Client: The target is an anti-sigma factor antagonist from Actinophytocola. Its site mixes nonpolar side chains with acidic ones across a helix, a strand and nearby loops. How does a nanobody cover the greasy parts without leaving buried polar groups unpaired?

The target sequence is: MSSEAFQEDSPGPRGFSVDVEDHGETVVLNVVGEVDLVTAPVLEESITTVLARNPEMVVVDLTEVGFLASVGMSVLIGCNEQAGDDTRFRLVASGASTFRPMELTGVADVIQIFPTREQAMTED

The starting nanobody is: QVQLVESGGGLVQAGGSLRLSCAASGYTIDDYSFGWFRQAPGKEREGVAAMLAKGDKTLYADSVKGRFTISRDKGKNTVYLQMDSLKPEDTATYYCAAFPPGSSATVTQQWGQGTQVTVSS

In silico complex, binder last:
Amino acid sequence: MSSEAFQEDSPGPRGFSVDVEDHGETVVLNVVGEVDLVTAPVLEESITTVLARNPEMVVVDLTEVGFLASVGMSVLIGCNEQAGDDTRFRLVASGASTFRPMELTGVADVIQIFPTREQAMTED
Amino acid sequence: QVQLVESGGGLVQAGGSLRLSCAASGYTIDDYSFGWFRQAPGKEREGVAAMLAKGDKTLYADSVKGRFTISRDKGKNTVYLQMDSLKPEDTATYYCAAFPPGSSATVTQQWGQGTQVTVSS
């Protein structure tokens, strides 16, 4: 008997979440949901907490992000500036919900963006 | 695990006011950030207000700025949304959301079943 057998109605779309994954000298933040007015500051706090550990690299994986508002892009730019020369700051994004807005606004010109996590973690 | 229960919705005439409550249970929420979202039938969910634990900063969507006020009562473990000068466009199901501190290895949004607000013109 599975848990879905007891639901009268499924929950709505997946809520926002950030999962911090330690990969040795790299920290990956797996972001799910929508990055908007309410969630962008939460994302910012997660990233800045990780940056305070001074890892060699931070990868923000936006693959499961369904919407990225301008406030979210501003957070990413600010976090990239905080990383500076001390920490490599990279994004994983593709498609219309995340990469396209970042390309159109010029974020892709200032932050390295990769289509897959594997590329983000292995490229020099 | 934080459990959230929204209340205070109802039917109100345009120009009226409502105060939504979001009661938290399970443990103390002093370090949590909170937000209110709303969703009307057939529309995207939108964030309307947030209260960040750090600095007690508040944020509002442009569509509600000056009319809505988010607040918290730590003694009652409750977050509020005061909604004034209500418009028919504010008609939606309103959801409270809670977010653990960003130092957590996992931050997962929690919300309840929501409370209906209907503004008649």
């Amino acid at each position: 008997m599975s848990s879905e057998a007891f639901q009268e109605d499924s929950p709505g779309p997946r809520g926002f979440s950030v999962d911090v994954e330690d990969h040795g000298e790299t920290v990956v933040l797996n972001v799910v949901g929508e990055v908007d007015l309410v969630t962008a500051p939460v994302l910012e706090e997660s990233i800045t907490t990780v940056l305070a550990r001074n890892p060699e690299m931070v990868v923000v994986d936006l693959t499961e992000v369904g919407f990225l508002a301008s406030v979210g892009m501003s957070v990413l730019i600010g976090c990239n500036e905080q990383a500076g020369d001390d920490t490599r700051f990279r994004l994983v994004a593709s498609g219309a919900s995340t990469f396209r807005p970042m390309e159109l606004t010029g974020v892709a010109d200032v932050i390295q963006i990769f289509p897959t996590r594997e590329q983000a973690m292995t490229e020099d | 695990q934080v459990q959230l229960v929204e209340s205070g919705g109802g039917l109100v005439q345009a120009g009226g006011s409502l105060r939504l409550s979001c009661a938290a249970s399970g443990y103390t929420i002093d370090d949590y950030s909170f937000g209110w979202f709303r969703q009307a039938p057939g529309k995207e969910r939108e964030g309307v207000a947030a209260m960040l634990a750090k600095g007690d900063k508040t944020l509002y969507a442009d569509s509600v700025k000056g009319r809505f006020t988010i607040s918290r009562d730590k003694g009652k473990n409750t977050v509020y949304l005061q909604m004034d000068s209500l418009k028919p466009e504010d008609t939606a199901t309103y959801y409270c959301a809670a977010f653990p501190p960003g130092s957590s290895a996992t931050v997962t949004q929690q919300w309840g079943q929501g409370t209906q607000v209907t503004v008649s013109s």

Consultant: All structures and binding effects here are predictions, as none of these binders has been made or tested. Numbering is sequential along each chain, not by an antibody scheme.

At the start, the binder's CDR3 pairs backbone to backbone with the target, joining A105, V107 and Q109 to target V20, V18 and F16. Binder F99 rests against target F16, V38, T39 and V42, while binder F37 and A50 cover target V38.

Client: What does G102→Y do in CDR3?

Consultant: The mutant is far less likely to bind, by the model. The glycine's backbone hydrogen-bonds to target E45, and with tyrosine no reliable complex emerges. The ring may be too large to sit beside the helix.

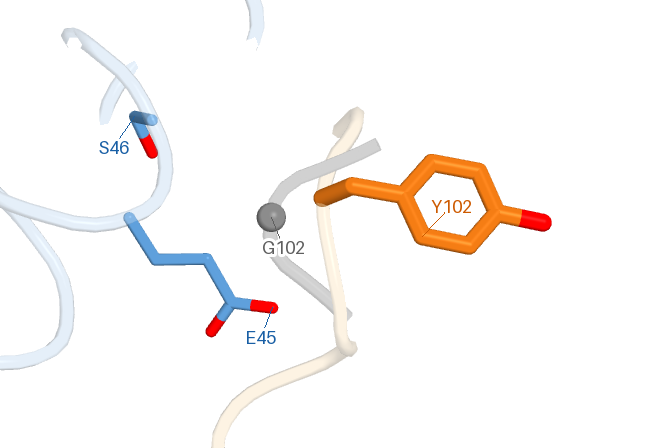
G102→Y near target E45 and S46, with the old side chain gray, the new one orange and target residues blue. In every panel, a dashed line is a polar contact in that particular model; a bond that most other predictions lack is treated as absent in the text.

Client: And A53→R + K57→R in CDR2?

Consultant: Predicted binding becomes much less likely. Neither original residue holds a steady contact, and the mutant has no dependable placement, so the contacts don't explain the loss.

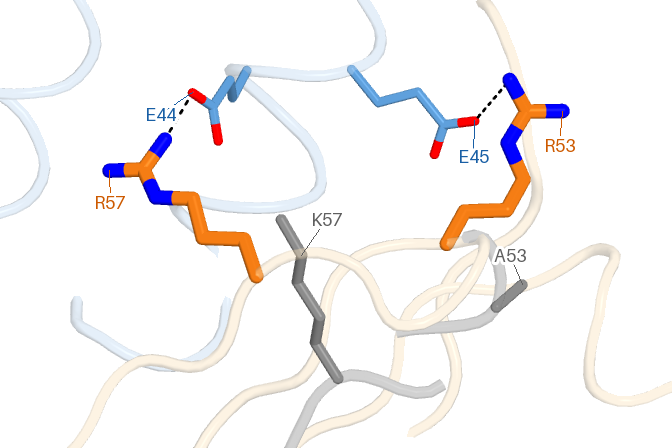
A53→R + K57→R beside target E44 and E45.

Client: What about A50→E + S103→F + A105→D + T108→V?

Consultant: By the model, this mutant is also far less likely to bind. Originally, binder A50 and T108 lie against target V38 and S17, S103 grazes target T49, and A105 pairs with target V20. The mutant's position is uncertain. Burying glutamate against valine could be costly, but no substitution can be singled out.

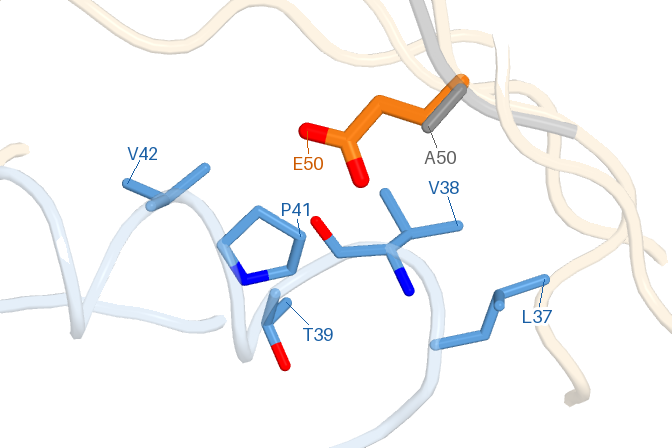
A50→E, overlaid on the earlier pose, with target V38, T39 and P41.

Client: How does P101→T + G102→S fare?

Consultant: It is much less likely to bind in the model. Binder P101 brushes target E45 and G102 hydrogen-bonds to it, whereas the mutant finds no convincing fit. Replacing proline and glycine together may unsettle this version of the loop.

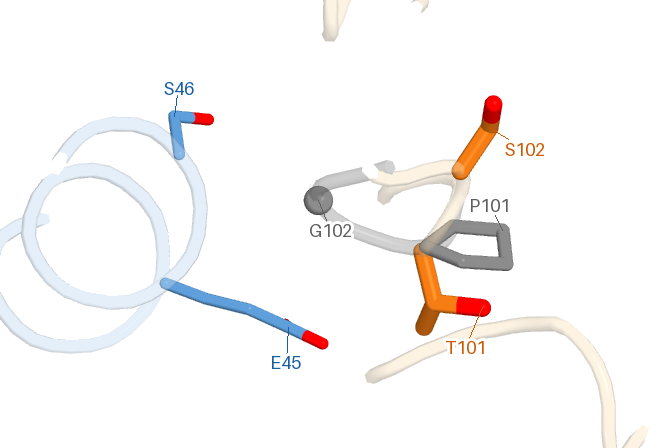
P101→T + G102→S, overlaid on the earlier pose, near target E45 and S46.

Client: And T106→R, along the CDR3 strand?

Consultant: Binding is about as likely as before, by the model. A hydrogen bond to target D19 becomes a salt bridge with some packing, perhaps an even trade here. The starting design stays.

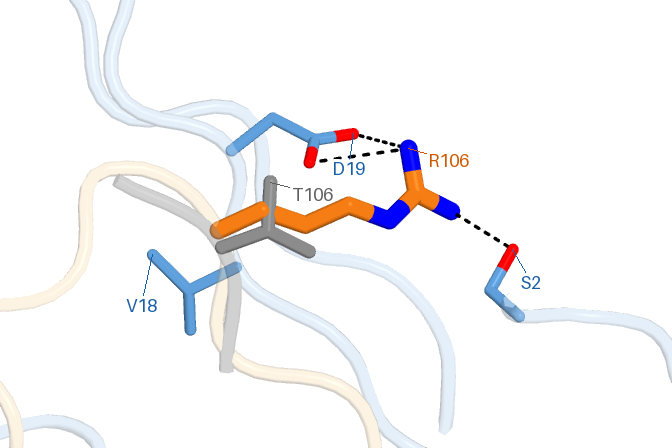
T106→R with target V18 and D19.

Client: What happens with L52→V in CDR2?

Consultant: The model makes this mutant more likely to bind, and it becomes the best design so far. Both side chains lean on target P41. The contact itself doesn't explain the gain, though the shorter valine may fit the proline ring more comfortably.

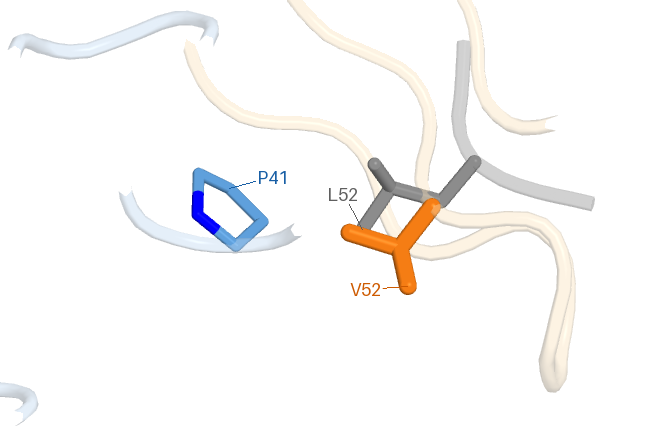
L52→V against target P41.

Client: From there, S104→A + Q109→R?

Consultant: That pair is predicted to be far less likely to bind. Binder S104 only skims target V20, but Q109 packs against target F16 and hydrogen-bonds to its backbone through both main chain and side chain. No trustworthy complex remains. Arginine may be a poor replacement for that amide, although its effect isn't isolated.

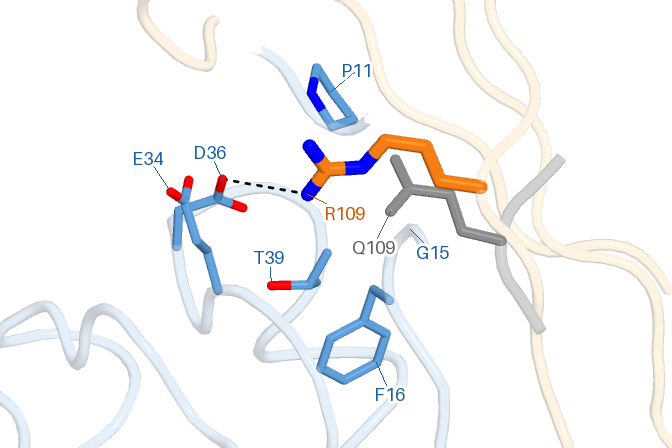
Q109→R among target G15, F16, E34 and D36.

Client: What about A105→G?

Consultant: The modelled likelihood of binding is essentially unchanged, so it isn't kept. Alanine's backbone pairing with target V20 gives way to glancing contact with V18 and V20.

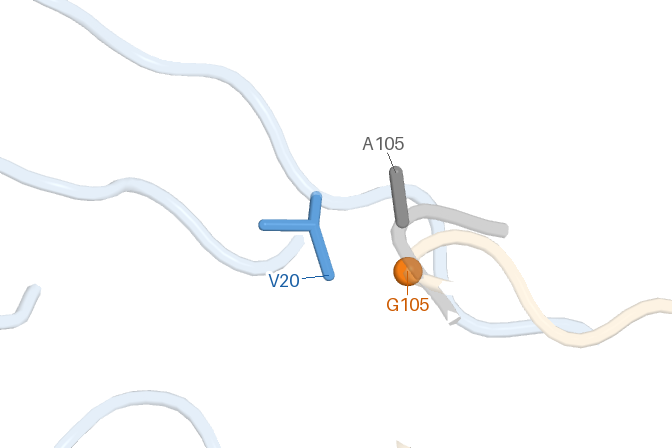
A105→G next to target V20.

Client: And P101→T + A105→G?

Consultant: Together they make binding more likely, by the model, and both carry forward. Binder T101 brushes target E45 as proline does, while the backbone at 105 switches from target V20 to S46. Binder V107 gains packing on target V18 and V42, although binder R45, G102 and T106 lose their polar links to target E34, E45 and D19. Since glycine alone is neutral, threonine seems to contribute, perhaps by letting the loop resettle.

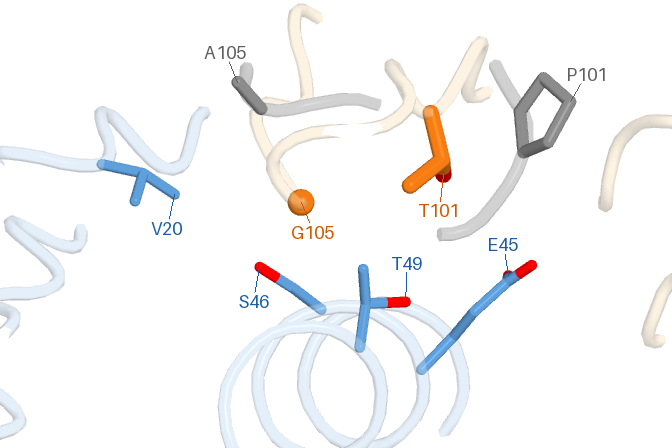
P101→T + A105→G, with the old binder overlaid on the new pose, near target V20, E45 and S46.

Client: What does K57→R + G102→S give?

Consultant: A mutant predicted to be more likely to bind, and the new best design so far. Binder R57 forms a salt bridge with target E44, where lysine has no lasting contact. Position 102 has no steady partner before or after, so the bridge is the plausible, unproven cause. Both substitutions appear in earlier losing mutants, which suggests that their neighbours matter.

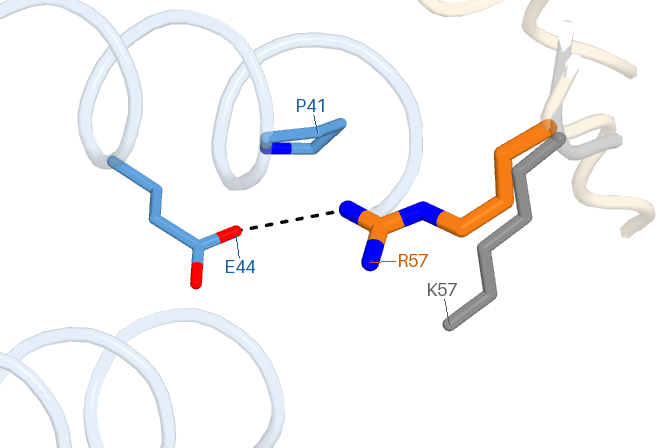
K57→R with target P41 and E44.

Client: How about S104→A + T106→N?

Consultant: It is neither more nor less likely to bind, by the model, and is left behind. Position 104 stays in light contact with target V20, T49 and V50. Asparagine keeps threonine's hydrogen bond to the target V20 backbone and adds packing there, while binder R45 gains a hydrogen bond to the target R14 backbone. Extra contacts need not bring an advantage.

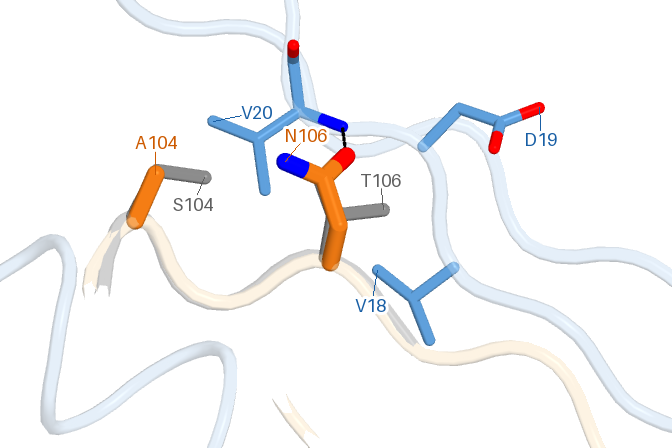
S104→A + T106→N along target V18, D19 and V20.

Client: And V52→L + V107→F?

Consultant: Computed binding is far less likely. Binder V52 sits on target P41, and V107 nestles between target V18 and V42 while pairing with the V18 backbone. The mutant cannot be placed reliably. It undoes the earlier gain at 52, and phenylalanine may overfill the space between strand and helix.

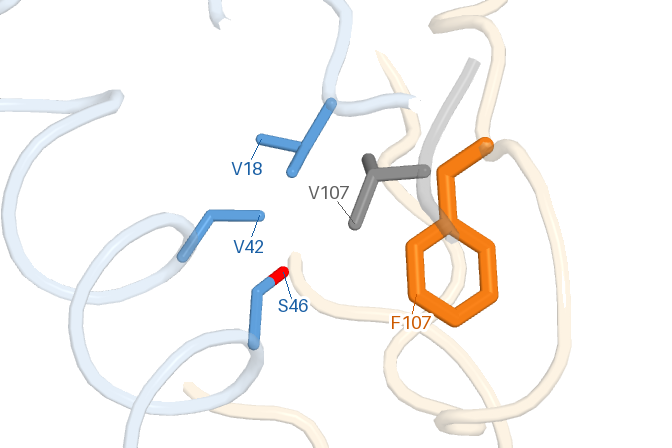
V107→F, overlaid on the earlier pose, with target V18, V42 and S46.

Client: What about K54→F + G105→F?

Consultant: The model finds it much less likely to bind. Position 54 grazes target E45 either way. Binder F105 packs against target V20 but gives up glycine's hydrogen bond to target S46. Binder T106 also loses its bond to target V20, and V107 its packing on target V18, suggesting that the ring displaces the loop.

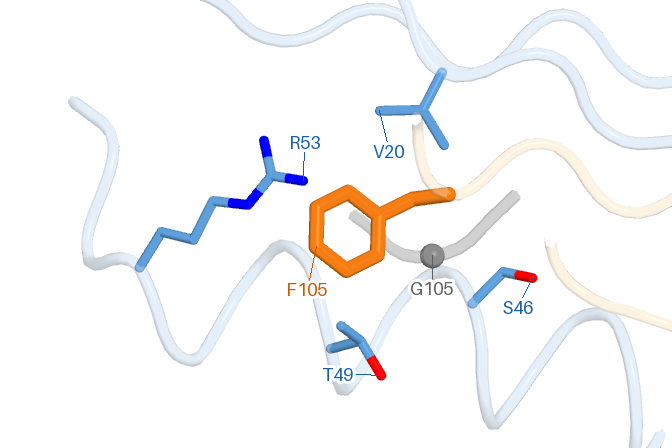
G105→F among target V20, S46, T49 and R53.

Client: And T101→S?

Consultant: Predicted chances of binding stay level, so threonine remains. Serine drops the faint contacts with target V42 and E45, and binder V107 loses packing on target V18. A new hydrogen bond from binder S33 to target E45 may compensate.

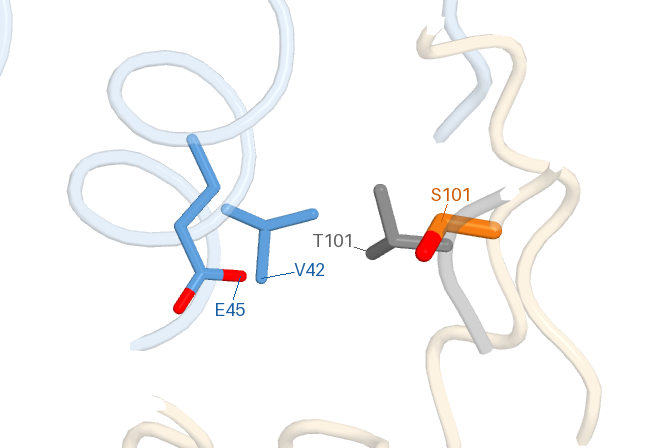
T101→S near target V42 and E45.

Client: What does A53→R + K54→G + P100→I + T106→R do?

Consultant: This mutant is far more likely to bind, by the model, and all four are kept. Binder R53 makes a salt bridge to target E45 that alanine cannot, and R106 exchanges threonine's bond to target V20 for a bridge to D19. Binder G54 loses lysine's slight touch on target E45, and position 100 still has no steady partner. Binder T101 now hydrogen-bonds to target E45 and packs against E45 and S46. Meanwhile, binder F99 leaves target V38, and Q109 loses its main-chain pairing with target F16.

Charge pairing plausibly helps, but no substitution earns the credit alone: in earlier backgrounds, T106→R is neutral and A53→R belongs to a losing pair.

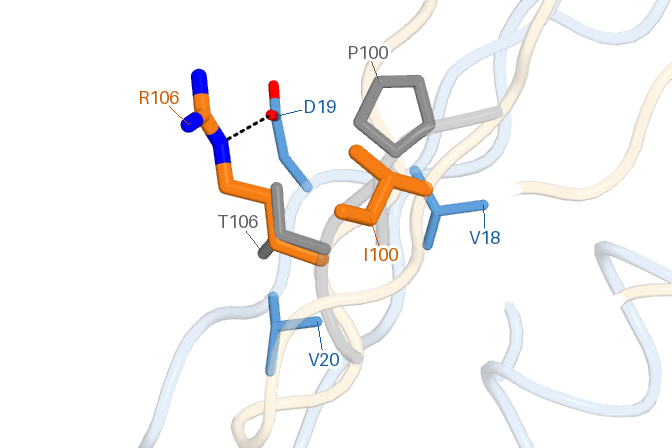
T106→R + P100→I with target V18, D19 and V20.

Client: Which design is best overall?

Consultant: That one, predicted to be far more likely to bind than the start. It carries L52→V + A53→R + K54→G + K57→R + P100→I + P101→T + G102→S + A105→G + T106→R.

Its sequence is: QVQLVESGGGLVQAGGSLRLSCAASGYTIDDYSFGWFRQAPGKEREGVAAMVRGGDRTLYADSVKGRFTISRDKGKNTVYLQMDSLKPEDTATYYCAAFITSSSGRVTQQWGQGTQVTVSS

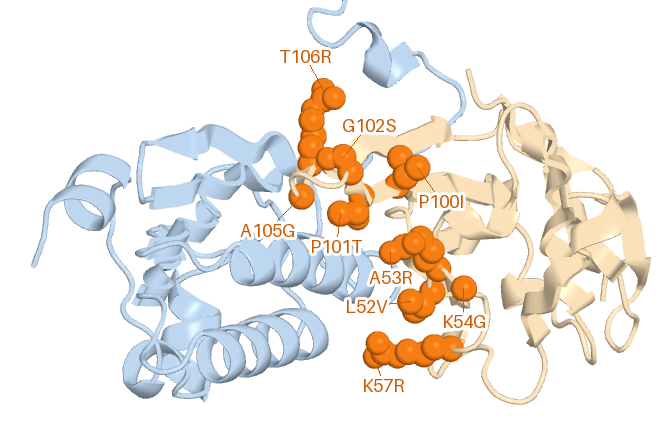
The final complex, with the target pale blue, the binder pale orange and side chains that differ from the start as orange spheres.

Client: So what does this target want from a binder?

Consultant: The predictions favor a snug nonpolar centre: binder F99 and V107 against target F16 and V42, V52 and L59 on target P41, and F37 and A50 on target V38. Binder V107 and Q109 hold the target backbone at V18 and F16, while small T101 and G105 hydrogen-bond to the helix. Around these, binder arginines at 53, 57 and 106 meet target E45, E44 and D19, though their value appears to depend on the surrounding loops.

The predictions disfavor tyrosine at binder 102. With less certainty, because these changes come in combinations, they also argue against aromatic rings at 105 or 107, acids at 50 or 105, and arginine in place of Q109.